# Shaping a minibinder for a nucleotidyltransferase domain

The target is a polymerase beta nucleotidyltransferase domain-containing protein, possibly just one domain of it.

Target sequence: MDKNEILSYLKKHKNELKKKYKISQIVLFGSYAKEKANKQSDIDIAVKTPISDYFKLYELKEELEKAFQASVDIVRIRDHMNHSLKKHIFKDGINV

Starting 93-residue binder: MSFREMAARILARVKERYGEGEGLSPDEFAEQMEDKFRLALAARRRGMSDEEVIEELAEAALKVVRFMYRRIDEDEARELLREALREILRELQ

Here is the predicted structure of the unmutated complex.
Amino acid sequence: MDKNEILSYLKKHKNELKKKYKISQIVLFGSYAKEKANKQSDIDIAVKTPISDYFKLYELKEELEKAFQASVDIVRIRDHMNHSLKKHIFKDGINV
Amino acid sequence: MSFREMAARILARVKERYGEGEGLSPDEFAEQMEDKFRLALAARRRGMSDEEVIEELAEAALKVVRFMYRRIDEDEARELLREALREILRELQ
Repeated sequence: MDKNEILSYLKKHKNELKKKYKISQIVLFGSYAKEKANKQSDIDIAVKTPISDYFKLYELKEELEKAFQASVDIVRIRDHMNHSLKKHIFKDGINV
Repeated sequence: MSFREMAARILARVKERYGEGEGLSPDEFAEQMEDKFRLALAARRRGMSDEEVIEELAEAALKVVRFMYRRIDEDEARELLREALREILRELQ
């Protein structure tokens, strides 16, 4: 899948994903957002959610991997996160 | 041995191999794993083999550990978790 197909899927299922995982923000970032991905690249997706249950976040990862047929890396947006990663998400990322 | 102590020992082995990462505290890891620890140890009391208990807990722990480190060799991490859990279960006798 490419950038536009990923974004189309996320936008189409935005309300369902937000409700199921209590997500207030979804951001596509990393190599797929920059159109520099290769076949070993993960699809990097950042989410803002009050959910602290990592098994629930793992369910989200699996759901998206099934939909995209590719490896997905879920990053939880936090106030106290790595500065470089924060820039990657909010400066270079694409809000859904 | 308490769930917090189990979690702390598992995390110590993981951090020794992979560093601190974007990690959970032992208390936070214990909270993630609490239901898994409780169910698996109850199954052990009812006769589930230690090998099956170790496998179930290692797979659950791996799901949490992969969020602590963005890049990890999952096969290596799984075996490290199995080894840590094997040691813990021997001490519960």

The target's site includes a helix bearing Y54, F55, L57, Y58 and K61, beside strands carrying D44, D73 and I74. All structures and binding outcomes here are computed, not measured. Each step makes substitutions in the baseline, the best binder so far.

## Step 1

Problem: Binder L24 rests against target Y54, while R66 hydrogen-bonds to target Y58 near the like-charged K61. With L24V/R66E, would the predicted hold be firmer?

Solution: Yes, and this becomes the baseline. V24 still meets Y54, E66 only grazes Y58 and K61, and binder G23 and E28 gain a backbone hydrogen bond and a salt bridge, respectively, with target R78. Relieving charge repulsion may help, though neither substitution is tested alone.

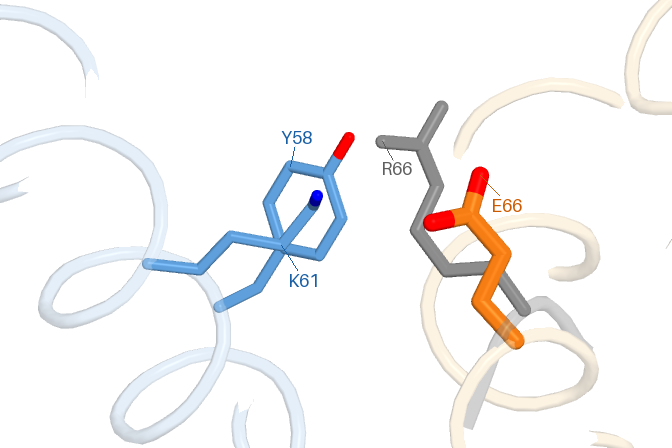
R66E beside target Y58 and K61, with the old side chain gray, the new orange and target residues blue. These views use one predicted model apiece and draw its polar contacts as dashes; a bond that most other predictions lack is treated as absent in the text.

## Step 2

Problem: Binder loop residue S25 makes no lasting target contact. Does S25T improve predicted binding?

Solution: It appears not; little changes and the baseline stays. Threonine, a similar small polar residue, also stays clear.

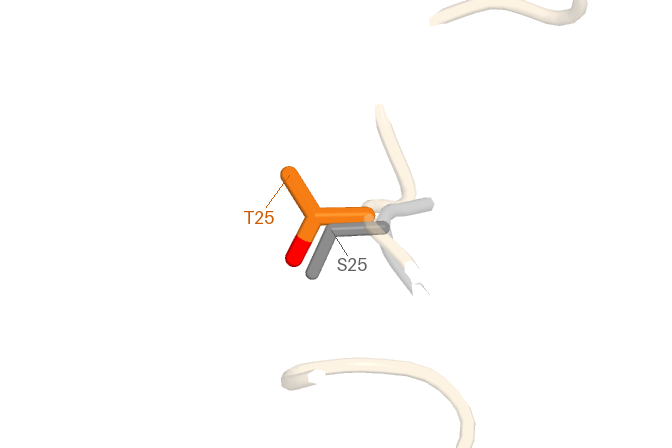
S25T, with no target residue nearby.

## Step 3

Problem: Binder Q32 hydrogen-bonds to the backbone of target S52 and Y54 and touches D53 and Y54; F3 and L89 lie off the interface. Is F3E/Q32N/L89V predicted to bind worse?

Solution: No, better, and all three carry forward. N32 keeps both hydrogen bonds and touches F55 instead of D53, while binder E28 settles against Y54. The shorter amide may fit more snugly, but credit cannot be separated.

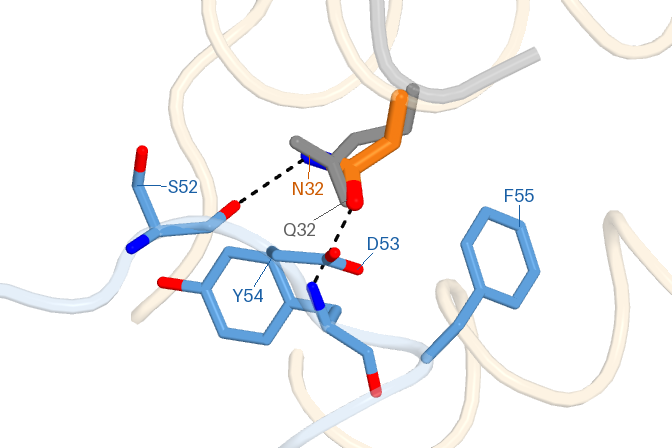
Q32N with target S52, D53, Y54 and F55.

## Step 4

Problem: Binder V24 touches target Y54, K63 lies against F55 and Y58, and F67 against Y54, L57, Y58 and I74. Would V24I/K63P/F67H give a firmer modelled hold?

Solution: No, far weaker, with no reliable placement on the target. Proline probably disrupts the third helix, and polar histidine may suit that greasy patch poorly.

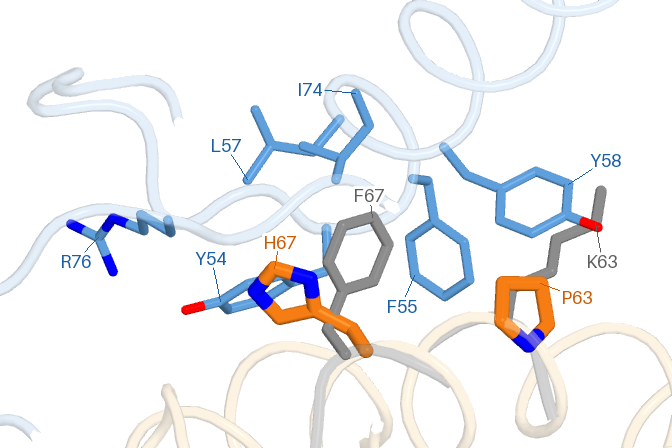
F67H and K63P, overlaid on the baseline's pose, with target Y54, F55, L57, Y58, I74 and R76.

## Step 5

Problem: Binder V24 meets target Y54, N32 bonds to the target's backbone, and A60 touches F55. Does V24W/N32M/A60I improve predicted binding?

Solution: It appears not; binding worsens sharply and the arrangement becomes uncertain. Three larger side chains could crowd the interface, and methionine lacks the amide for those bonds.

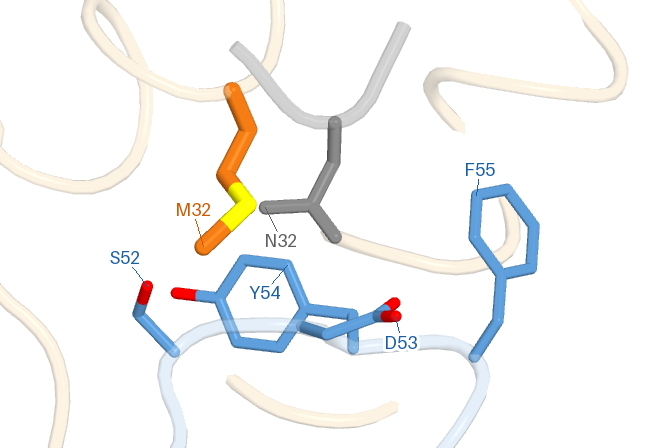
N32M with target S52, D53, Y54 and F55.

## Step 6

Problem: Binder N32 touches target Y54 and F55 besides making its backbone hydrogen bonds. Is N32F alone predicted to bind worse?

Solution: Yes, far worse, and no convincing complex emerges. Despite the aromatic neighbors, this spot apparently needs a hydrogen-bonding side chain rather than a bulky ring.

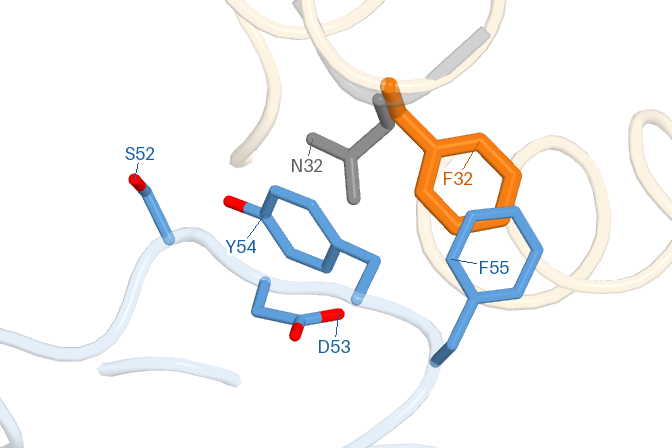
N32F, overlaid on the baseline's pose, with target S52, D53, Y54 and F55.

## Step 7

Problem: Binder R70, in a loop, forms salt bridges with target D44 and D73. Would R70V make the predicted grip firmer?

Solution: No, much looser. V70 only brushes target D73 and L85. Short and uncharged, it cannot pair with the aspartates, which likely explains the loss.

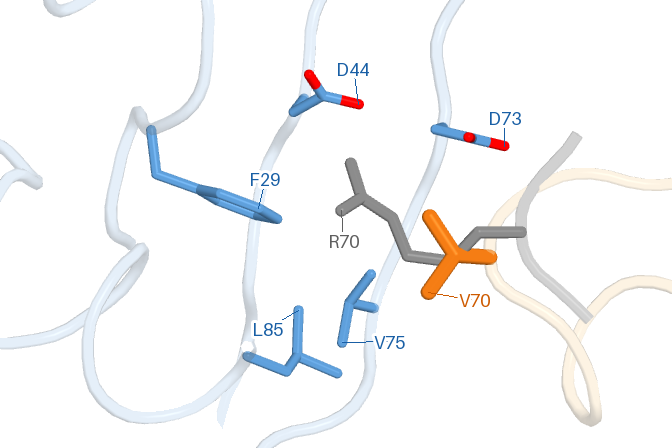
R70V with target F29, D44, D73, V75 and L85.

## Step 8

Problem: Binder K15, in the first helix, lies away from the target. Does K15I improve modelled binding?

Solution: It appears so, and the baseline now includes it. I15 also stays off the target, so contacts do not explain the gain; it might steady the binder's fold.

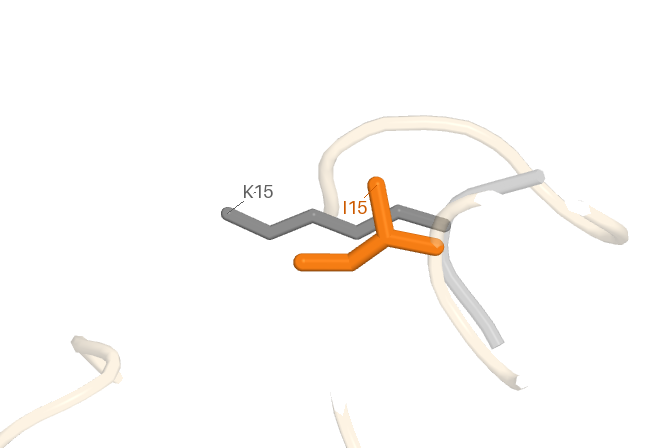
K15I, with no target residue nearby.

## Step 9

Problem: Binder R45, in the second helix, has no stable target partner. Is R45E predicted to bind worse?

Solution: No, they are comparable, and the baseline stands. E45 finds no partner either, so charge here seems unimportant.

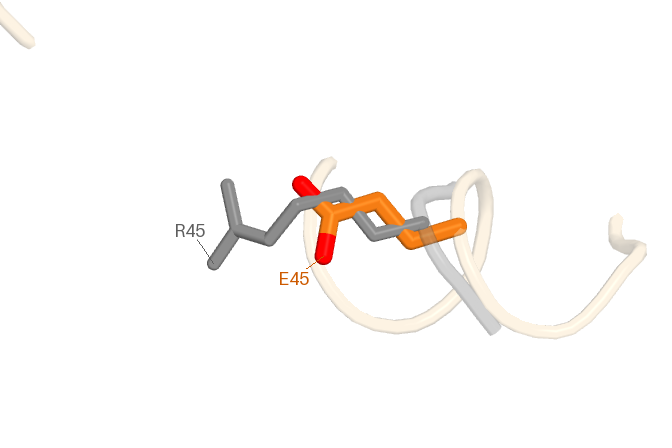
R45E, with no target residue in range.

## Step 10

Problem: Binder E56, V65 and L85 all sit outside the interface. Would E56L/V65L/L85V firm up the predicted hold?

Solution: No, it is about as firm as before, and none is kept. The replacements also miss the target.

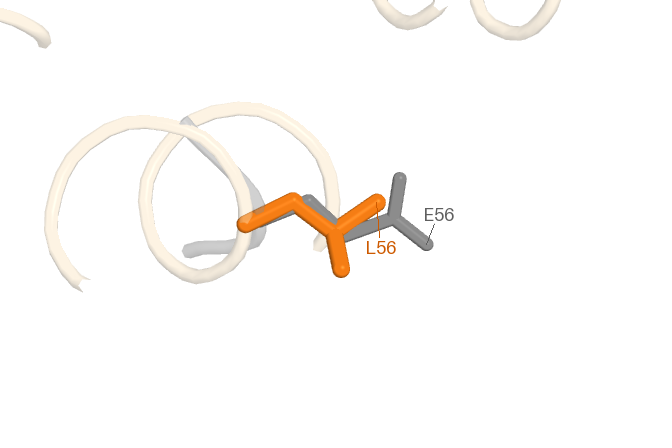
E56L, with no target residue nearby.

## Step 11

Problem: Neither binder M6 nor D27 consistently touches the target. Does M6R/D27E improve predicted binding?

Solution: It appears not; binding worsens greatly. Neither replacement engages the target, so contacts offer no explanation. A charge at position 6 could unsettle the binder's core.

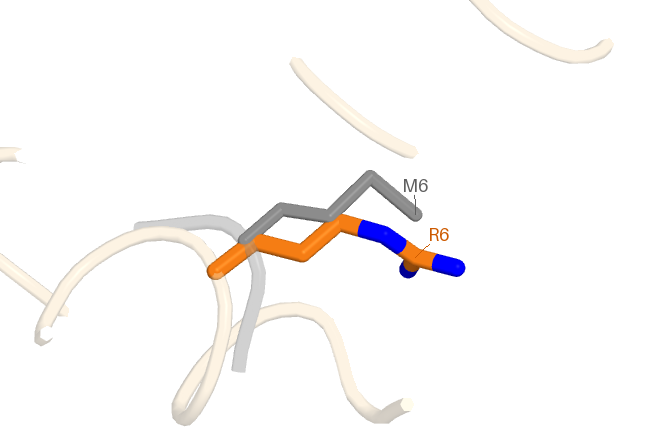
M6R, with no target residue nearby.

## Step 12

Problem: Binder E31 is off the interface, while F67 nestles among target Y54, L57, Y58 and I74. Is E31N/F67P predicted to bind worse?

Solution: Yes, far worse, with no dependable docking. Proline is the likelier cause, removing the ring and straining the helix.

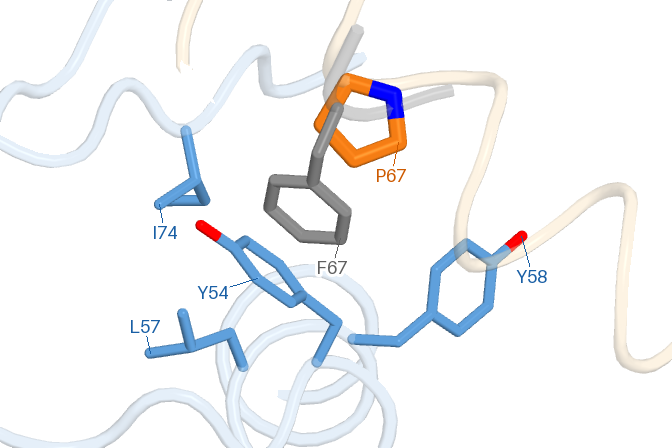
F67P, overlaid on the baseline's pose, with target Y54, L57, Y58 and I74.

## Step 13

Problem: Binder M6 and A84 make no regular target contact. Would M6R/A84I give a firmer computed hold?

Solution: No, a weaker one, although binder E28 gains a hydrogen bond to target Y54 and R70 reaches target F29. Both replacements stay off the target. M6R is common to this loss and step 11, making it a suspect, though never isolated.

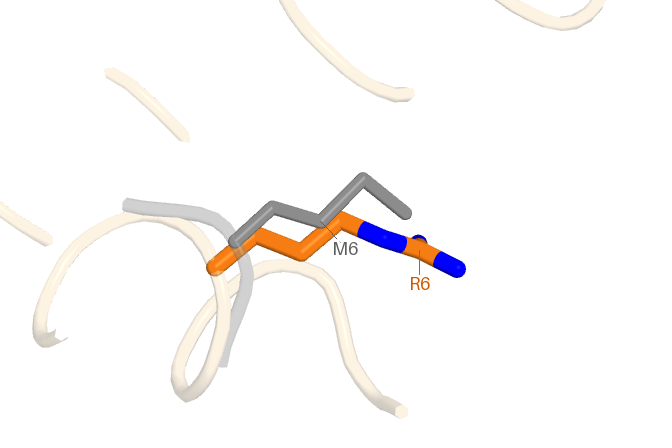
M6R, with no target residue in range.

## Step 14

Problem: Binder E56 and E79 lie clear of the target. Does E56L/E79R improve predicted binding?

Solution: It appears not; nothing much changes, and the baseline remains. Neither replacement reaches the target, and both acids seem dispensable.

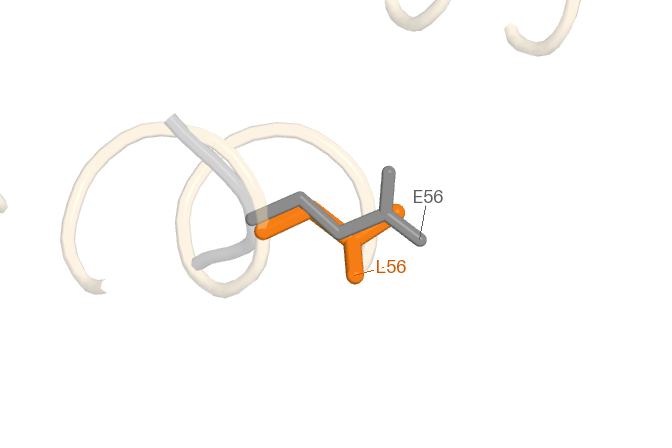
E56L, with no target residue in range.

## Step 15

Problem: Binder R45 and V65 have no persistent target contacts. Is R45E/V65L predicted to bind worse?

Solution: No, about the same, so the baseline holds. Both stay off the interface, while binder E66 gains a salt bridge with target K61 to no evident benefit.

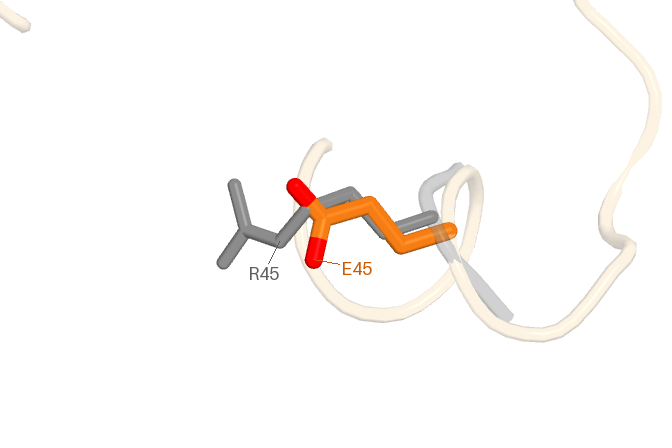
R45E, with no target residue nearby.

## Step 16

Problem: Binder E22 grazes target R78 and N82; E28 lies against S52 and Y54 and forms a salt bridge with R76. Would E22F/E28I tighten the predicted hold?

Solution: No, it is far weaker, and the binder's position becomes unclear. Removing two acids near target arginines probably costs electrostatic attraction.

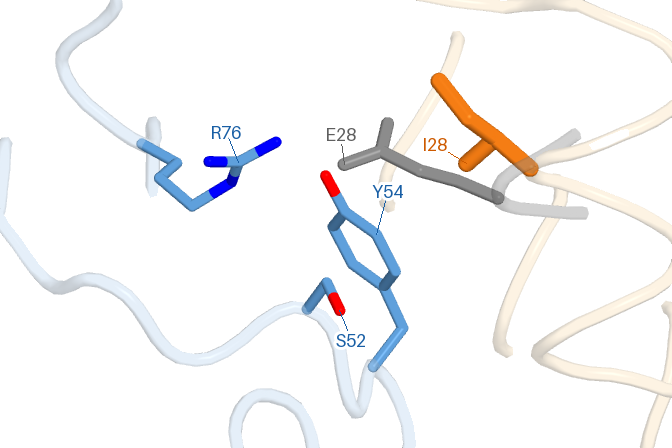
E28I, overlaid on the baseline's pose, with target S52, Y54 and R76.

## Step 17

Problem: Binder N32 bonds to the backbone of target S52 and Y54, while R71 has no lasting partner there. Does N32P/R71Q improve predicted binding?

Solution: It appears not; binding falls steeply, leaving no trustworthy complex. Proline cannot supply those bonds and may kink the second helix.

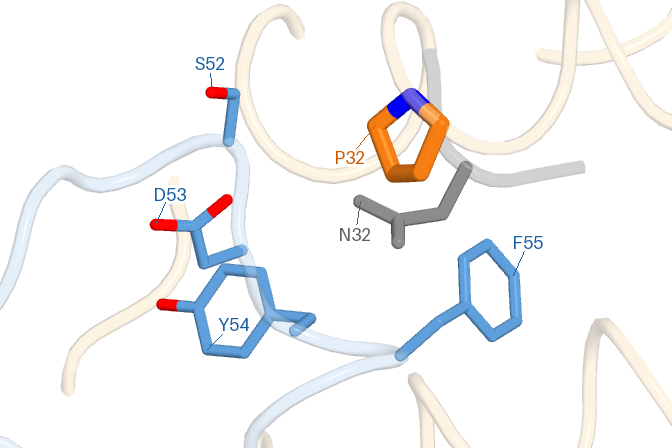
N32P with target S52, D53, Y54 and F55.

## Step 18

Problem: Binder V65 sits in the third helix without engaging the target. Is V65L alone predicted to bind worse?

Solution: No, they are comparable, and the baseline is unchanged. L65 stays clear, but binder E66 again pairs with target K61. That bridge, probably exposed to water, seems worth little.

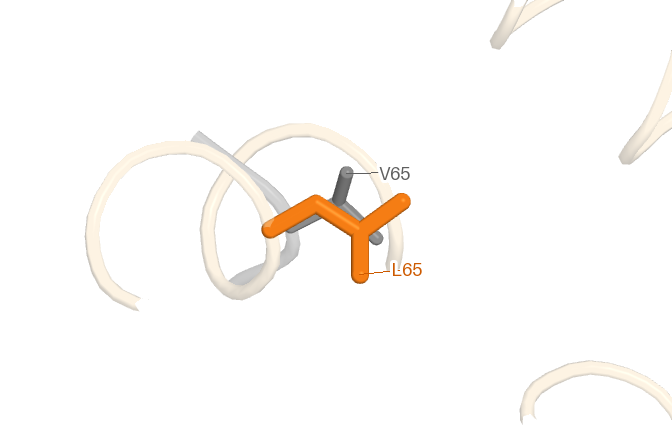
V65L, with no target residue nearby.

## Step 19

Problem: Binder K36 leans on target F55, and F67 on Y54, L57, Y58 and I74. Would K36R/F67H give a firmer predicted hold?

Solution: No, far weaker, with no credible binding arrangement. K36R keeps its charge, so suspicion falls on losing the nonpolar ring, though F67H is never tested alone.

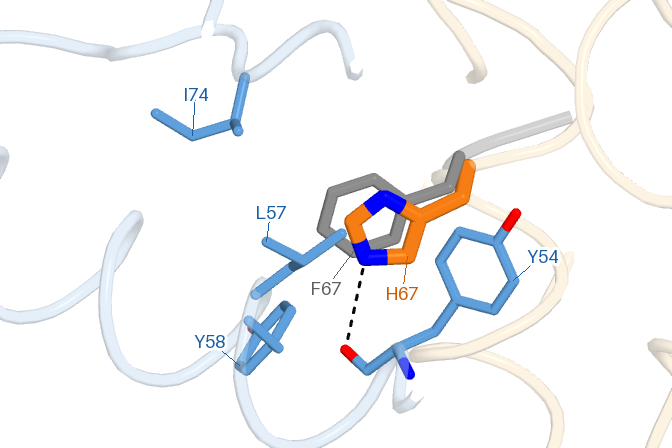
F67H with target Y54, L57, Y58 and I74.

## What this target wants

The best design comes from step 8 and carries F3E/K15I/L24V/Q32N/R66E/L89V. It is predicted to bind far better than the start, with a confidently modelled interface.

Final sequence: MSEREMAARILARVIERYGEGEGVSPDEFAENMEDKFRLALAARRRGMSDEEVIEELAEAALKVVEFMYRRIDEDEARELLREALREIVRELQ

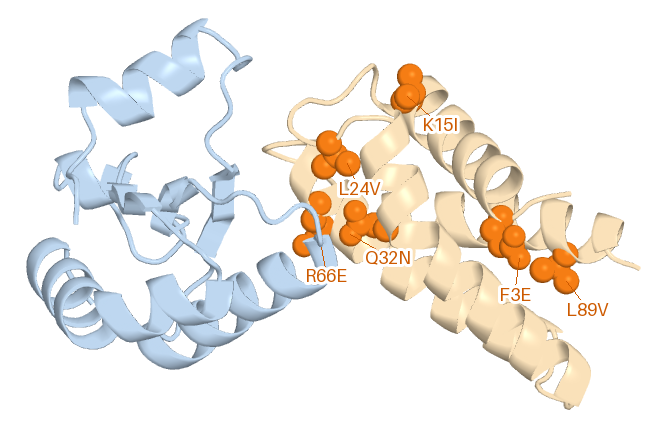
The final complex, with the target pale blue, the binder pale orange and side chains changed from the start as orange spheres.

The predictions favor close nonpolar cover for target Y54, F55 and Y58. Binder F67 spans both tyrosines, L57 and I74, supported by V24, A60, V64 and the long chains of K36 and K63. They also favor an amide at binder position 32 to bond with the backbone of target S52 and Y54.

Around this center, the models favor complementary charges: binder R70 against target D44 and D73 and, less certainly, binder E28 against target R76 and no positive charge facing target K61.

The predictions argue against nonpolar residues at binder position 32 and valine at 70. On evidence from combined substitutions, they also disfavor replacing F67, putting proline in interface helices, enlarging several interface residues at once and placing arginine at position 6.